Tuning a nanobody against a peptidylprolyl isomerase

A tryptophan in a helix, with phenylalanines and valines for company, is the landmark of this site on a eukaryotic peptidylprolyl isomerase. The binder is a 126-residue nanobody. Every structure here is a model, and every verdict that binding rises, falls or holds comes from computation, not measurement.

Target: MAAKFTKTVLEAGSGPLPQAKQFVTVAADLYLAEGNVGIWSTHKPSGFLFPANKPNPFTYQAGVGSVVPGWEEGVASMQVGEKARLQIPWQYAYGASGNPGFKIPPKADLIFEITVLSVK

Starting nanobody: QVQLVESGGGLVQAGGSLRLSCAASGRTSSIAAMGWFRQAQGKEREFVATIASGSDDTYYTNSVKGRFTISRDDATNTVYLQMNSLKPEDTAIYYCAATTILSRGFGSNQKYYAYWGQGTQVTVSS

A model of the two together, with the target as the first chain:
């Protein structure tokens, strides 16, 4: 069985690791691995369903199934302050169906560049 | 965090119409889909409709197709459910729900929806 993610550390962190049920806040960029196509960024004034006027970090609750499995496990390995690139195979991302609402095709491998900003 | 507030519920005669609204506030840029679920007394909560970020990416449960229309207004961060040709079977509490970009999917699976409103009652009299 392939690993759920491959991580390349870009900047070391020094803070704690996220724990289940904590709220994790990140800065992130999402790309399709094929073609390096940008899909989402917290660094730009953008939104999916609704437009946004300024960049904004993403916050989610860890360990409750609210995010794709490769992200969940990859970010669980990252200290607060750490920046890393996560390569996530499609099986641990959006799967065989993809996610058409996010312009993610079937069986899309993903690249995330993530900085863990805080946990609460 | 995202907050969802529903409005527009009420009592209506069979064959009538209502429009439900769900206003989103907070960190709404991470919302990738919003939708409606409903729960009739004594039944499990069921999917009604969802709208995703892509243009015309709307999905409906079969029993409401052709009668209900989900839409959005970007200026007010609001999603609407226009309910026409209402039937007594549509009587329920209607809940607004939202997914984030990182949800494994959207549509009928309630587990994909990270945020929920408090619900608004729709009652259709015969």
């Amino acid at each position: 069985m392939a690993a759920k993610f491959t991580k390349t550390v870009l900047e070391a962190g020094s803070g704690p690791l996220p724990q289940a049920k904590q709220f994790v806040t990140v800065a992130a960029d999402l790309y399709l691995a094929e073609g390096n196509v940008g899909i989402w960024s917290t660094h730009k004034p953008s939104g999916f369903l609704f437009p946004a006027n300024k960049p904004n970090p993403f916050t989610y609750q860890a360990g409750v199934g609210s995010v794709v499995p490769g992200w969940e496990e990859g970010v669980a390995s990252m200290q607060v302050g750490e920046k890393a690139r996560l390569q996530i195979p499609w099986q641990y991302a959006y799967g065989a169906s993809g996610n058409p609402g996010f312009k993610i095709p079937p069986k899309a491998d993903l690249i995330f560049e993530i900085t863990v900003l805080s946990v609460k | 965090q995202v907050q969802l507030v529903e409005s527009g519920g009420g009592l209506v005669q069979a064959g009538g119409s209502l429009r439900l609204s769900c206003a989103a506030s907070g960190r709404t840029s991470s919302i990738a889909a919003m939708g409606w679920f409903r729960q009739a007394q004594g039944k499990e909560r069921e999917f009604v409709a969802t709208i995703a970020s892509g243009s015309d990416d709307t999905y409906y449960t079969n029993s409401v197709k052709g009668r209900f229309t989900i839409s959005r207004d970007d200026a007010t961060n609001t999603v609407y459910l226009q309910m026409n040709s209402l039937k007594p079977e549509d009587t329920a509490i209607y809940y607004c729900a939202a997914t984030t970009i990182l949800s494994r999917g959207f549509g009928s699976n309630q587990k994909y929806y990270a945020y929920w409103g408090q619900g608004t009652q729709v009652t259709v009299s015969s």

Numbering runs sequentially along each chain, not by an antibody scheme. Residues belong to the nanobody unless assigned to the target. Each round makes substitutions in the incumbent, the best design so far, and is judged against it.

Round 1. Asparagine goes in place of Ser30, a CDR1 residue resting against target Phe58. Predicted binding is stronger, and the variant becomes the incumbent. Asn30 keeps that contact and adds a hydrogen bond to target Trp40, probably because its amide reaches farther than serine's hydroxyl.

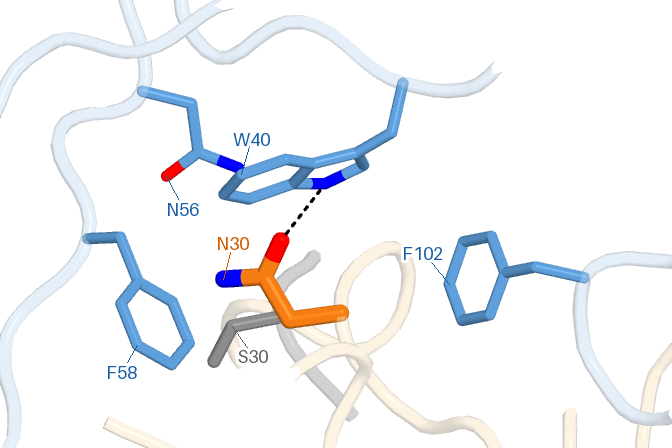
Asparagine (orange) in place of Ser30 (gray), with target Trp40, Asn56, Phe58 and Phe102 in blue. Only one of the repeated predictions is pictured each time, with dashes for its possible hydrogen bonds; the description keeps to bonds found in a majority of the models.

Round 2. Methionine replaces Asn30, proline Gly54, aspartate Ser55 and isoleucine Thr100. Asn30 and CDR3's Thr100 both touch target Phe58, with Asn30 also bonding to target Trp40. In CDR2, Gly54 shares a backbone hydrogen bond with target Gly101, and Ser55 grazes target Pro100. The set weakens predicted binding and yields no reliable pose. Methionine lacks the amide and proline restricts the backbone, but neither can be singled out.

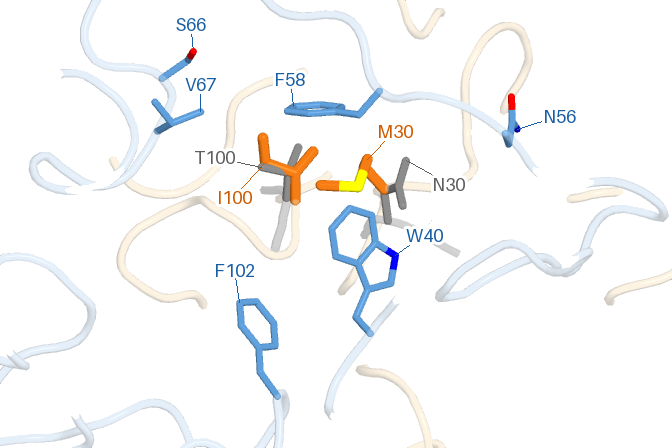
Methionine at 30 and isoleucine at 100, with target Trp40, Phe58 and Val67.

Round 3. Glutamine stands in place of Arg27, phenylalanine of Ser29, serine of Ala32 and arginine of Gly54. Arg27 touches target Asn56, Ser29 hydrogen-bonds to it, Ala32 meets target Phe102, and Gly54 bonds to target Gly101. Predicted binding strengthens, so all four are carried forward. Gln27 hydrogen-bonds to target Asn56 and the target's Pro57 backbone, while Phe29 lies against target Pro45, Phe50 and Asn56. Ser32 retains its predecessor's contact, and Arg54 reaches target Gly101, Phe102 and the Ser46 backbone. Broader coverage of the target's loops may explain the shared gain.

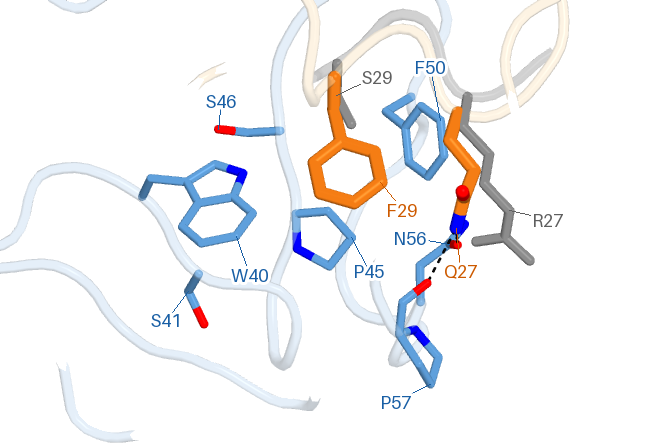
Phenylalanine at 29 and glutamine at 27, with target Pro45, Phe50, Asn56 and Pro57.

Round 4. Tyrosine takes the place of Ser53, phenylalanine of both Leu102 and Ser103, and arginine of Tyr112. Ser53 hydrogen-bonds to the target's Gly101 backbone, and CDR3's Leu102 nestles among target Phe58, Tyr60, Val67, Trp71 and Phe112. Ser103 only skims the target, and Tyr112 has no lasting contact. Predicted binding is far weaker, and the placement is uncertain. The added rings may crowd the interface.

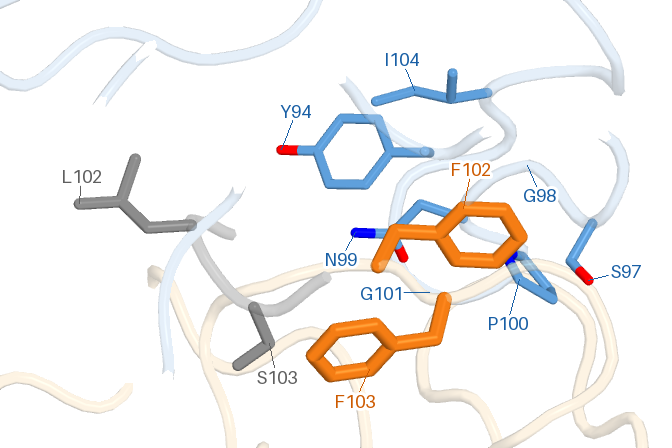
Phenylalanines at 102 and 103, overlaid on the earlier pose with target Tyr94, Asn99 and Pro100.

Round 5. Serine alone goes in place of Leu102, which occupies the hydrophobic pocket at target Trp71 and makes a backbone hydrogen bond with target Val68. Predicted binding drops sharply, leaving no trustworthy pose. Serine could still offer the backbone bond, so the likely loss is leucine's greasy side chain filling the pocket.

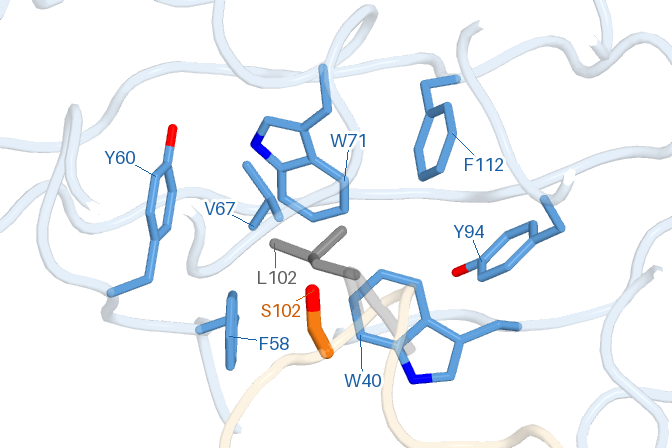
Serine at 102, with target Phe58, Tyr60, Val67, Trp71 and Phe112.

Round 6. Tyrosine is tried in place of Leu102, amid the same aromatic target residues. The prediction is for much weaker binding, with no settled pose. Since both a smaller and a larger residue fare badly, the pocket seems to select for leucine's size and shape. A flat ring tipped with a hydroxyl is a poor copy of a branched hydrocarbon.

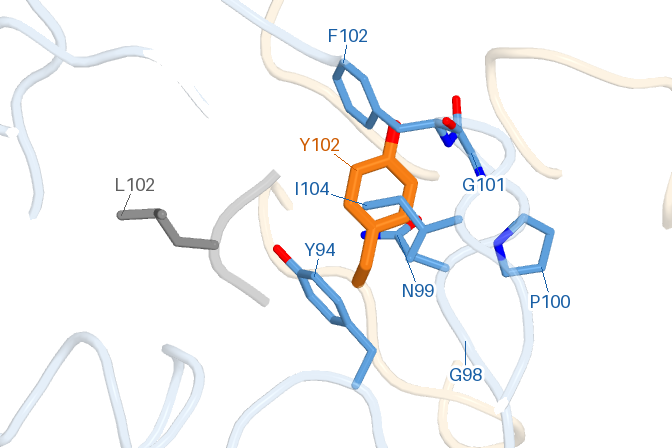
Tyrosine at 102, overlaid on the earlier pose with target Tyr94, Asn99 and Phe102.

Round 7. Tryptophan replaces Asn30, glutamine Arg54, aspartate Ser55 and tyrosine Ser103. Asn30 bonds to target Trp40, Arg54 spans target Ser46, Gly101 and Phe102, and both serines touch only lightly. Binding is predicted to be far weaker, and the complex cannot be modelled with confidence. Added bulk at 30 or 103 and the loss of arginine's reach are all plausible causes.

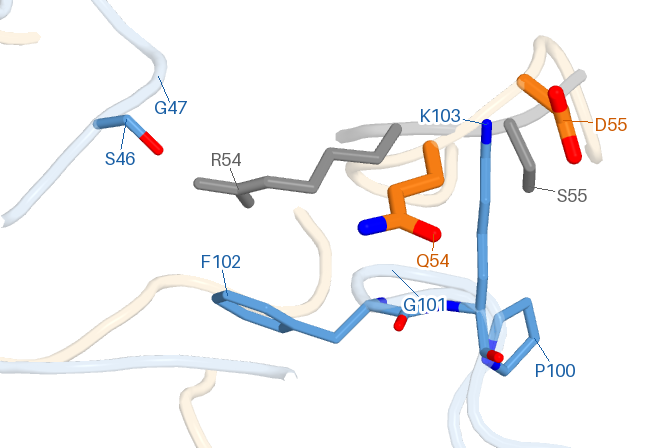
Glutamine at 54 and aspartate at 55, overlaid on the earlier pose with target Ser46, Pro100, Gly101 and Phe102.

Round 8. Aspartate goes in place of Thr28, threonine of Asp57, valine of Ile101 and leucine of Arg104. Thr28 bonds to the target's Phe48 backbone, Asp57 touches target Pro100, and Arg104 meets target Val67 and Pro69. Ile101 sits against target Leu30, Trp40 and Phe102. Predicted binding weakens greatly, without a dependable pose. Valine may leave a gap beside the target's rings, though any of the four could be responsible.

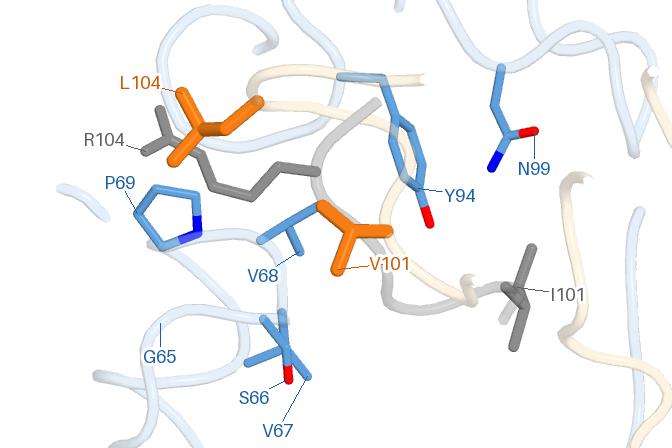
Valine at 101 and leucine at 104, overlaid on the earlier pose with target Val67, Pro69 and Tyr94.

Round 9. The only substitution is aspartate in place of Ser32, which leans on target Phe102. Much weaker binding is predicted, and no clear pose emerges. Alanine and serine have both been accommodated here, so a larger, charged group probably fits poorly against the ring.

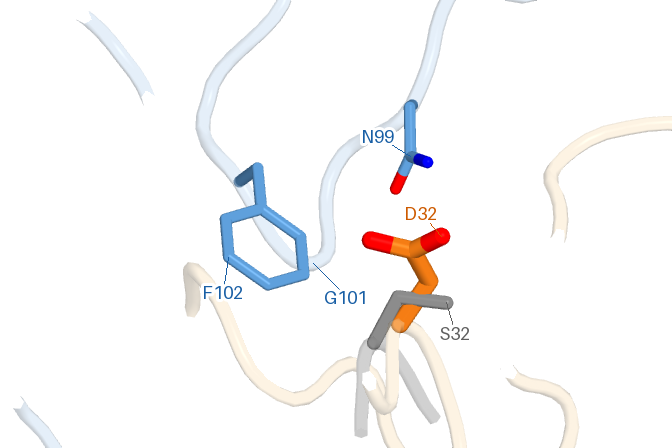
Aspartate at 32, overlaid on the earlier pose with target Asn99, Gly101 and Phe102.

Round 10. Threonine goes in place of Ser32, beside target Phe102. Predicted binding is far weaker, and the pose is again unresolved. Threonine keeps the hydroxyl and adds only a methyl group, which suggests that tight space, more than charge, limits this position.

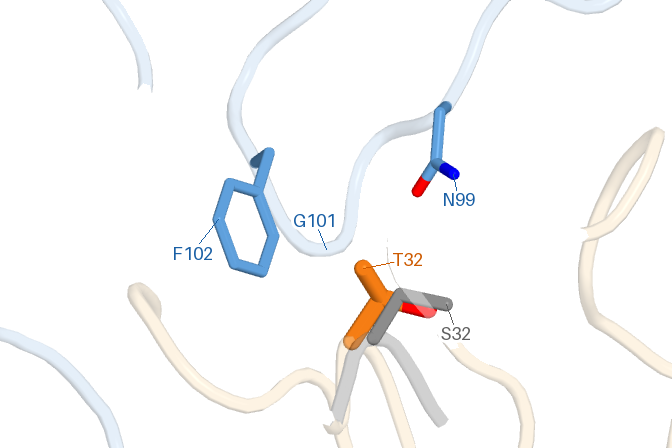
Threonine at 32, with target Asn99, Gly101 and Phe102.

Round 11. Glutamine stands in place of Asn30, the hydrogen-bond partner of target Trp40 and neighbor of target Phe58. This weakens predicted binding. Gln30 still touches the phenylalanine but loses the hydrogen bond, and Phe29 and Arg104 let go of target Phe50 and Pro69, respectively. With serine apparently too short and glutamine too long, asparagine seems to put its polar group at the right distance.

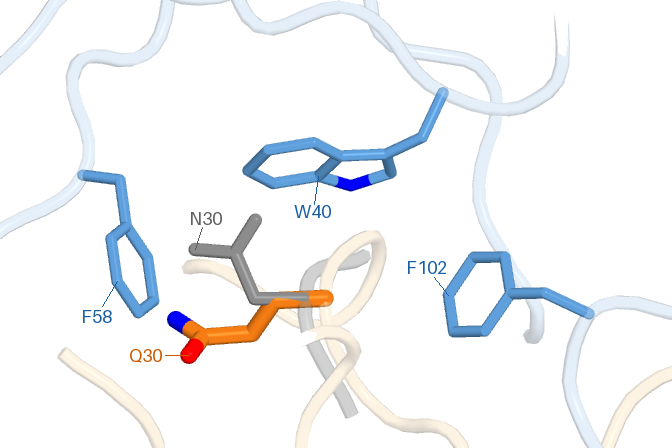
Glutamine at 30, with target Trp40, Phe58 and Phe102.

Round 12. Tyrosine takes the place of Arg104, which lies along target Val67 and Pro69. Predicted binding comes out weaker. Tyr104 meets target Tyr94 instead, and the nanobody shifts, separating Arg54 and Asp57 from the target loop that runs from Pro100 to Phe102. The new aromatic contact apparently does not repay those losses.

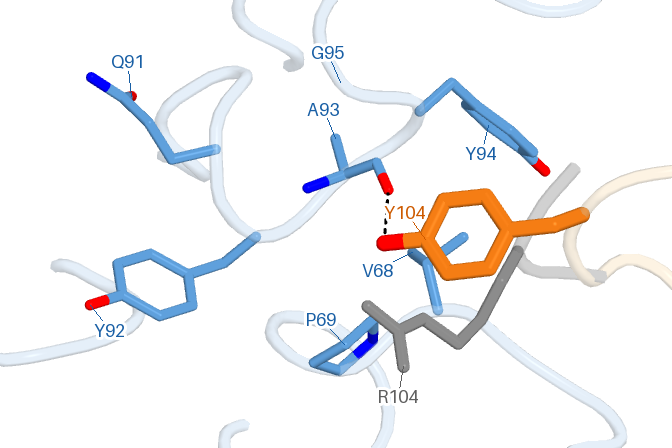
Tyrosine at 104, with target Val68, Pro69 and Tyr94.

Round 13. Arginine replaces both Ser32 and Ser53, tyrosine replaces Asp57, and lysine replaces Leu102. The first three touch target Phe102, Gly101 and Pro100, respectively, and Leu102 fills the pocket. Predicted binding falls steeply, with no credible pose. A charge in the pocket and bulk at 32 are likely liabilities, given the earlier single substitutions.

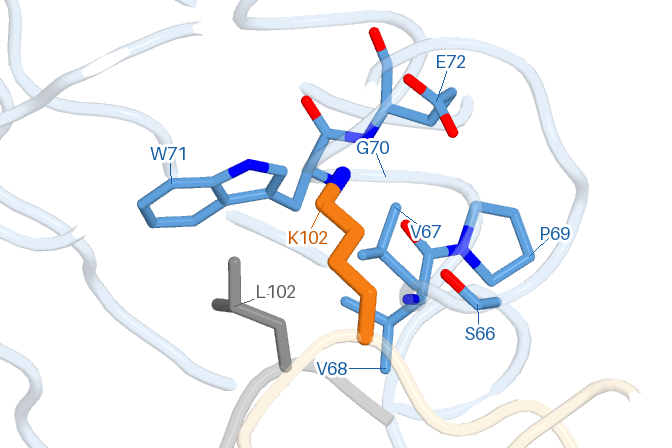
Lysine at 102, overlaid on the earlier pose with target Val67, Val68 and Trp71.

Round 14. Glutamine goes in place of Ser53, which hydrogen-bonds to the target's Gly101 backbone. Predicted binding is far stronger, and this variant takes over as incumbent. Gln53 gives up that bond and merely brushes target Pro100 and Gly101. Meanwhile Ser32 gains a hydrogen bond to target Asn99, and Phe29 leaves target Pro45. The benefit may be indirect, since the contacts do not explain its size.

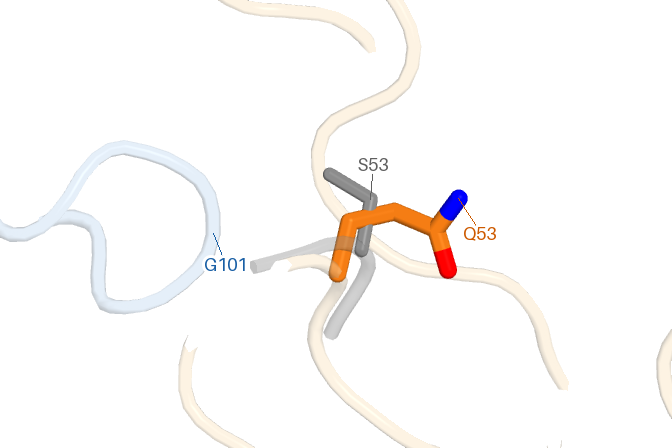
Glutamine at 53, with target Gly101.

Round 15. Glycine stands in place of Ala52, a CDR2 residue touching target Pro100. The result is far weaker predicted binding. The nanobody moves, leaving Gly52 in faint contact with target Leu49. Ile31 engages target Leu49 and Phe50, but Phe29 and Asn30 lose target Trp40, and Gln27 loses its bond to target Pro57. Alanine's methyl may steady the loop and so hold the whole pose in register.

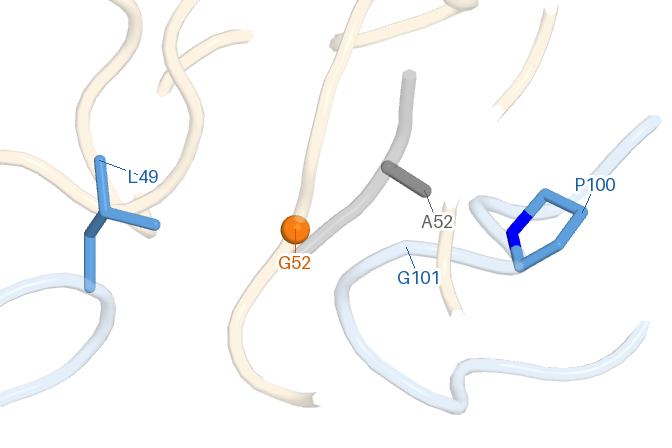
Glycine at 52, with target Leu49, Pro100 and Gly101.

Round 16. Arginine replaces Phe29, isoleucine Ser32, valine Ile101 and phenylalanine Leu102. Phe29 now rests on target Trp40 and Ala52, Ser32 bonds to target Asn99, Ile101 meets target Leu30, Trp40 and Phe102, and Leu102 occupies the pocket. Predicted binding is much weaker, and the pose is in doubt. The substitutions at 32 and 102 disturb positions already found sensitive, so little can be concluded about the other two.

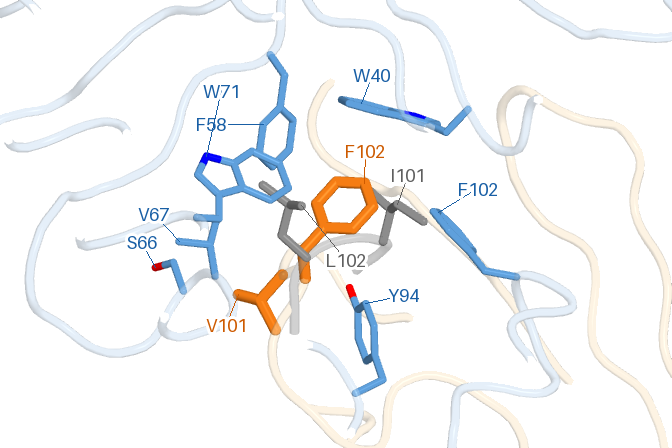
Phenylalanine at 102 and valine at 101, with target Trp40, Phe58, Val67 and Trp71.

Round 17. Asparagine goes in place of Ser32, glutamate of Leu102, isoleucine of Arg104 and tyrosine of Phe106. The old residues contact the target at Asn99 and Phe102, the Trp71 pocket, Pro69 and Pro100, in that order. A large loss of binding is predicted, with no firm placement. Burying a carboxylate among hydrophobic residues is generally costly, though this round does not isolate that effect.

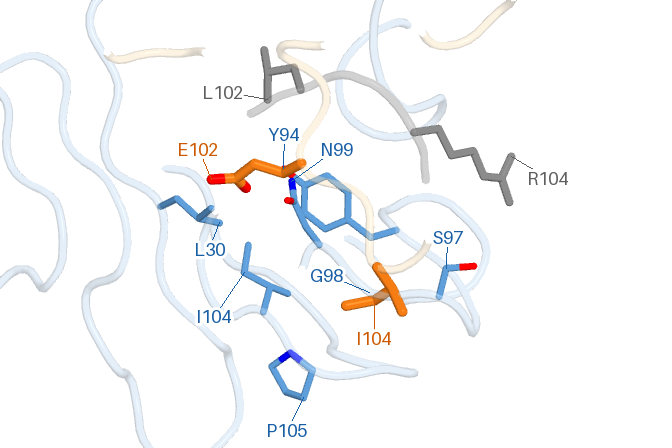
Glutamate at 102 and isoleucine at 104, overlaid on the earlier pose with target Leu30, Tyr94 and Asn99.

Round 18. Arginine returns in place of Gln27, while leucine replaces Ile31, arginine Thr99 and aspartate Phe106. Gln27 bonds to target Asn56 and Pro57, Ile31 grazes target Phe102, Thr99 has no persistent partner, and Phe106 covers target Pro100. Predicted binding is far weaker. Arg27 keeps only the Pro57 bond, Leu31 still grazes, and neither Arg99 nor Asp106 holds a contact. Asn30 sits more snugly against target Trp40, but Ser32 loses target Asn99. Several losses probably add up.

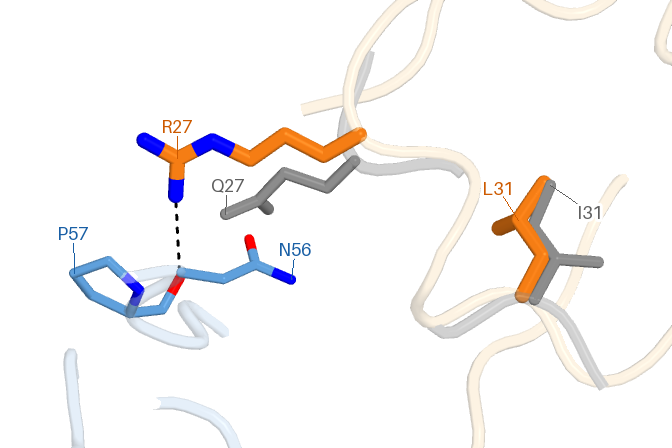
Arginine at 27 and leucine at 31, with target Asn56 and Pro57.

The best design overall is the incumbent from round 14, carrying Gln27, Phe29, Asn30, Ser32, Gln53 and Arg54. Its interface is modelled with confidence, and its predicted binding is far stronger than the starting nanobody's.

Final nanobody: QVQLVESGGGLVQAGGSLRLSCAASGQTFNISAMGWFRQAQGKEREFVATIAQRSDDTYYTNSVKGRFTISRDDATNTVYLQMNSLKPEDTAIYYCAATTILSRGFGSNQKYYAYWGQGTQVTVSS

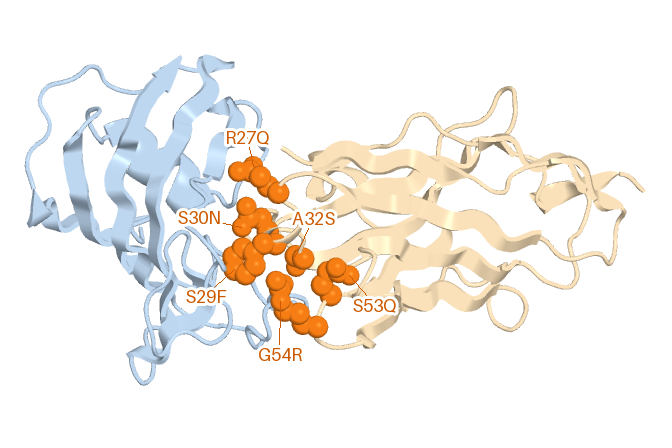
The final complex, with the target pale blue, the nanobody pale orange and side chains that differ from the start as orange spheres.

For this target, the predictions favor leucine at 102 in the pocket formed by target Phe58, Val67, Trp71 and Phe112, with hydrophobic Ile101 alongside. They favor asparagine at 30 to hydrogen-bond with target Trp40, and a small residue such as serine at 32 against target Phe102. In CDR2 they prefer alanine at 52 against target Pro100 and glutamine at 53, whose advantage remains unexplained. Arginine at 104 does better than tyrosine beside target Pro69. Gln27, Phe29 and Arg54 extend the interface but are supported only as part of a group.

The predictions argue against shrinking or enlarging Leu102, adding bulk at 32, lengthening Asn30 and removing the methyl at 52. Charge in the pocket also looks unfavorable, although it is tested only alongside other substitutions.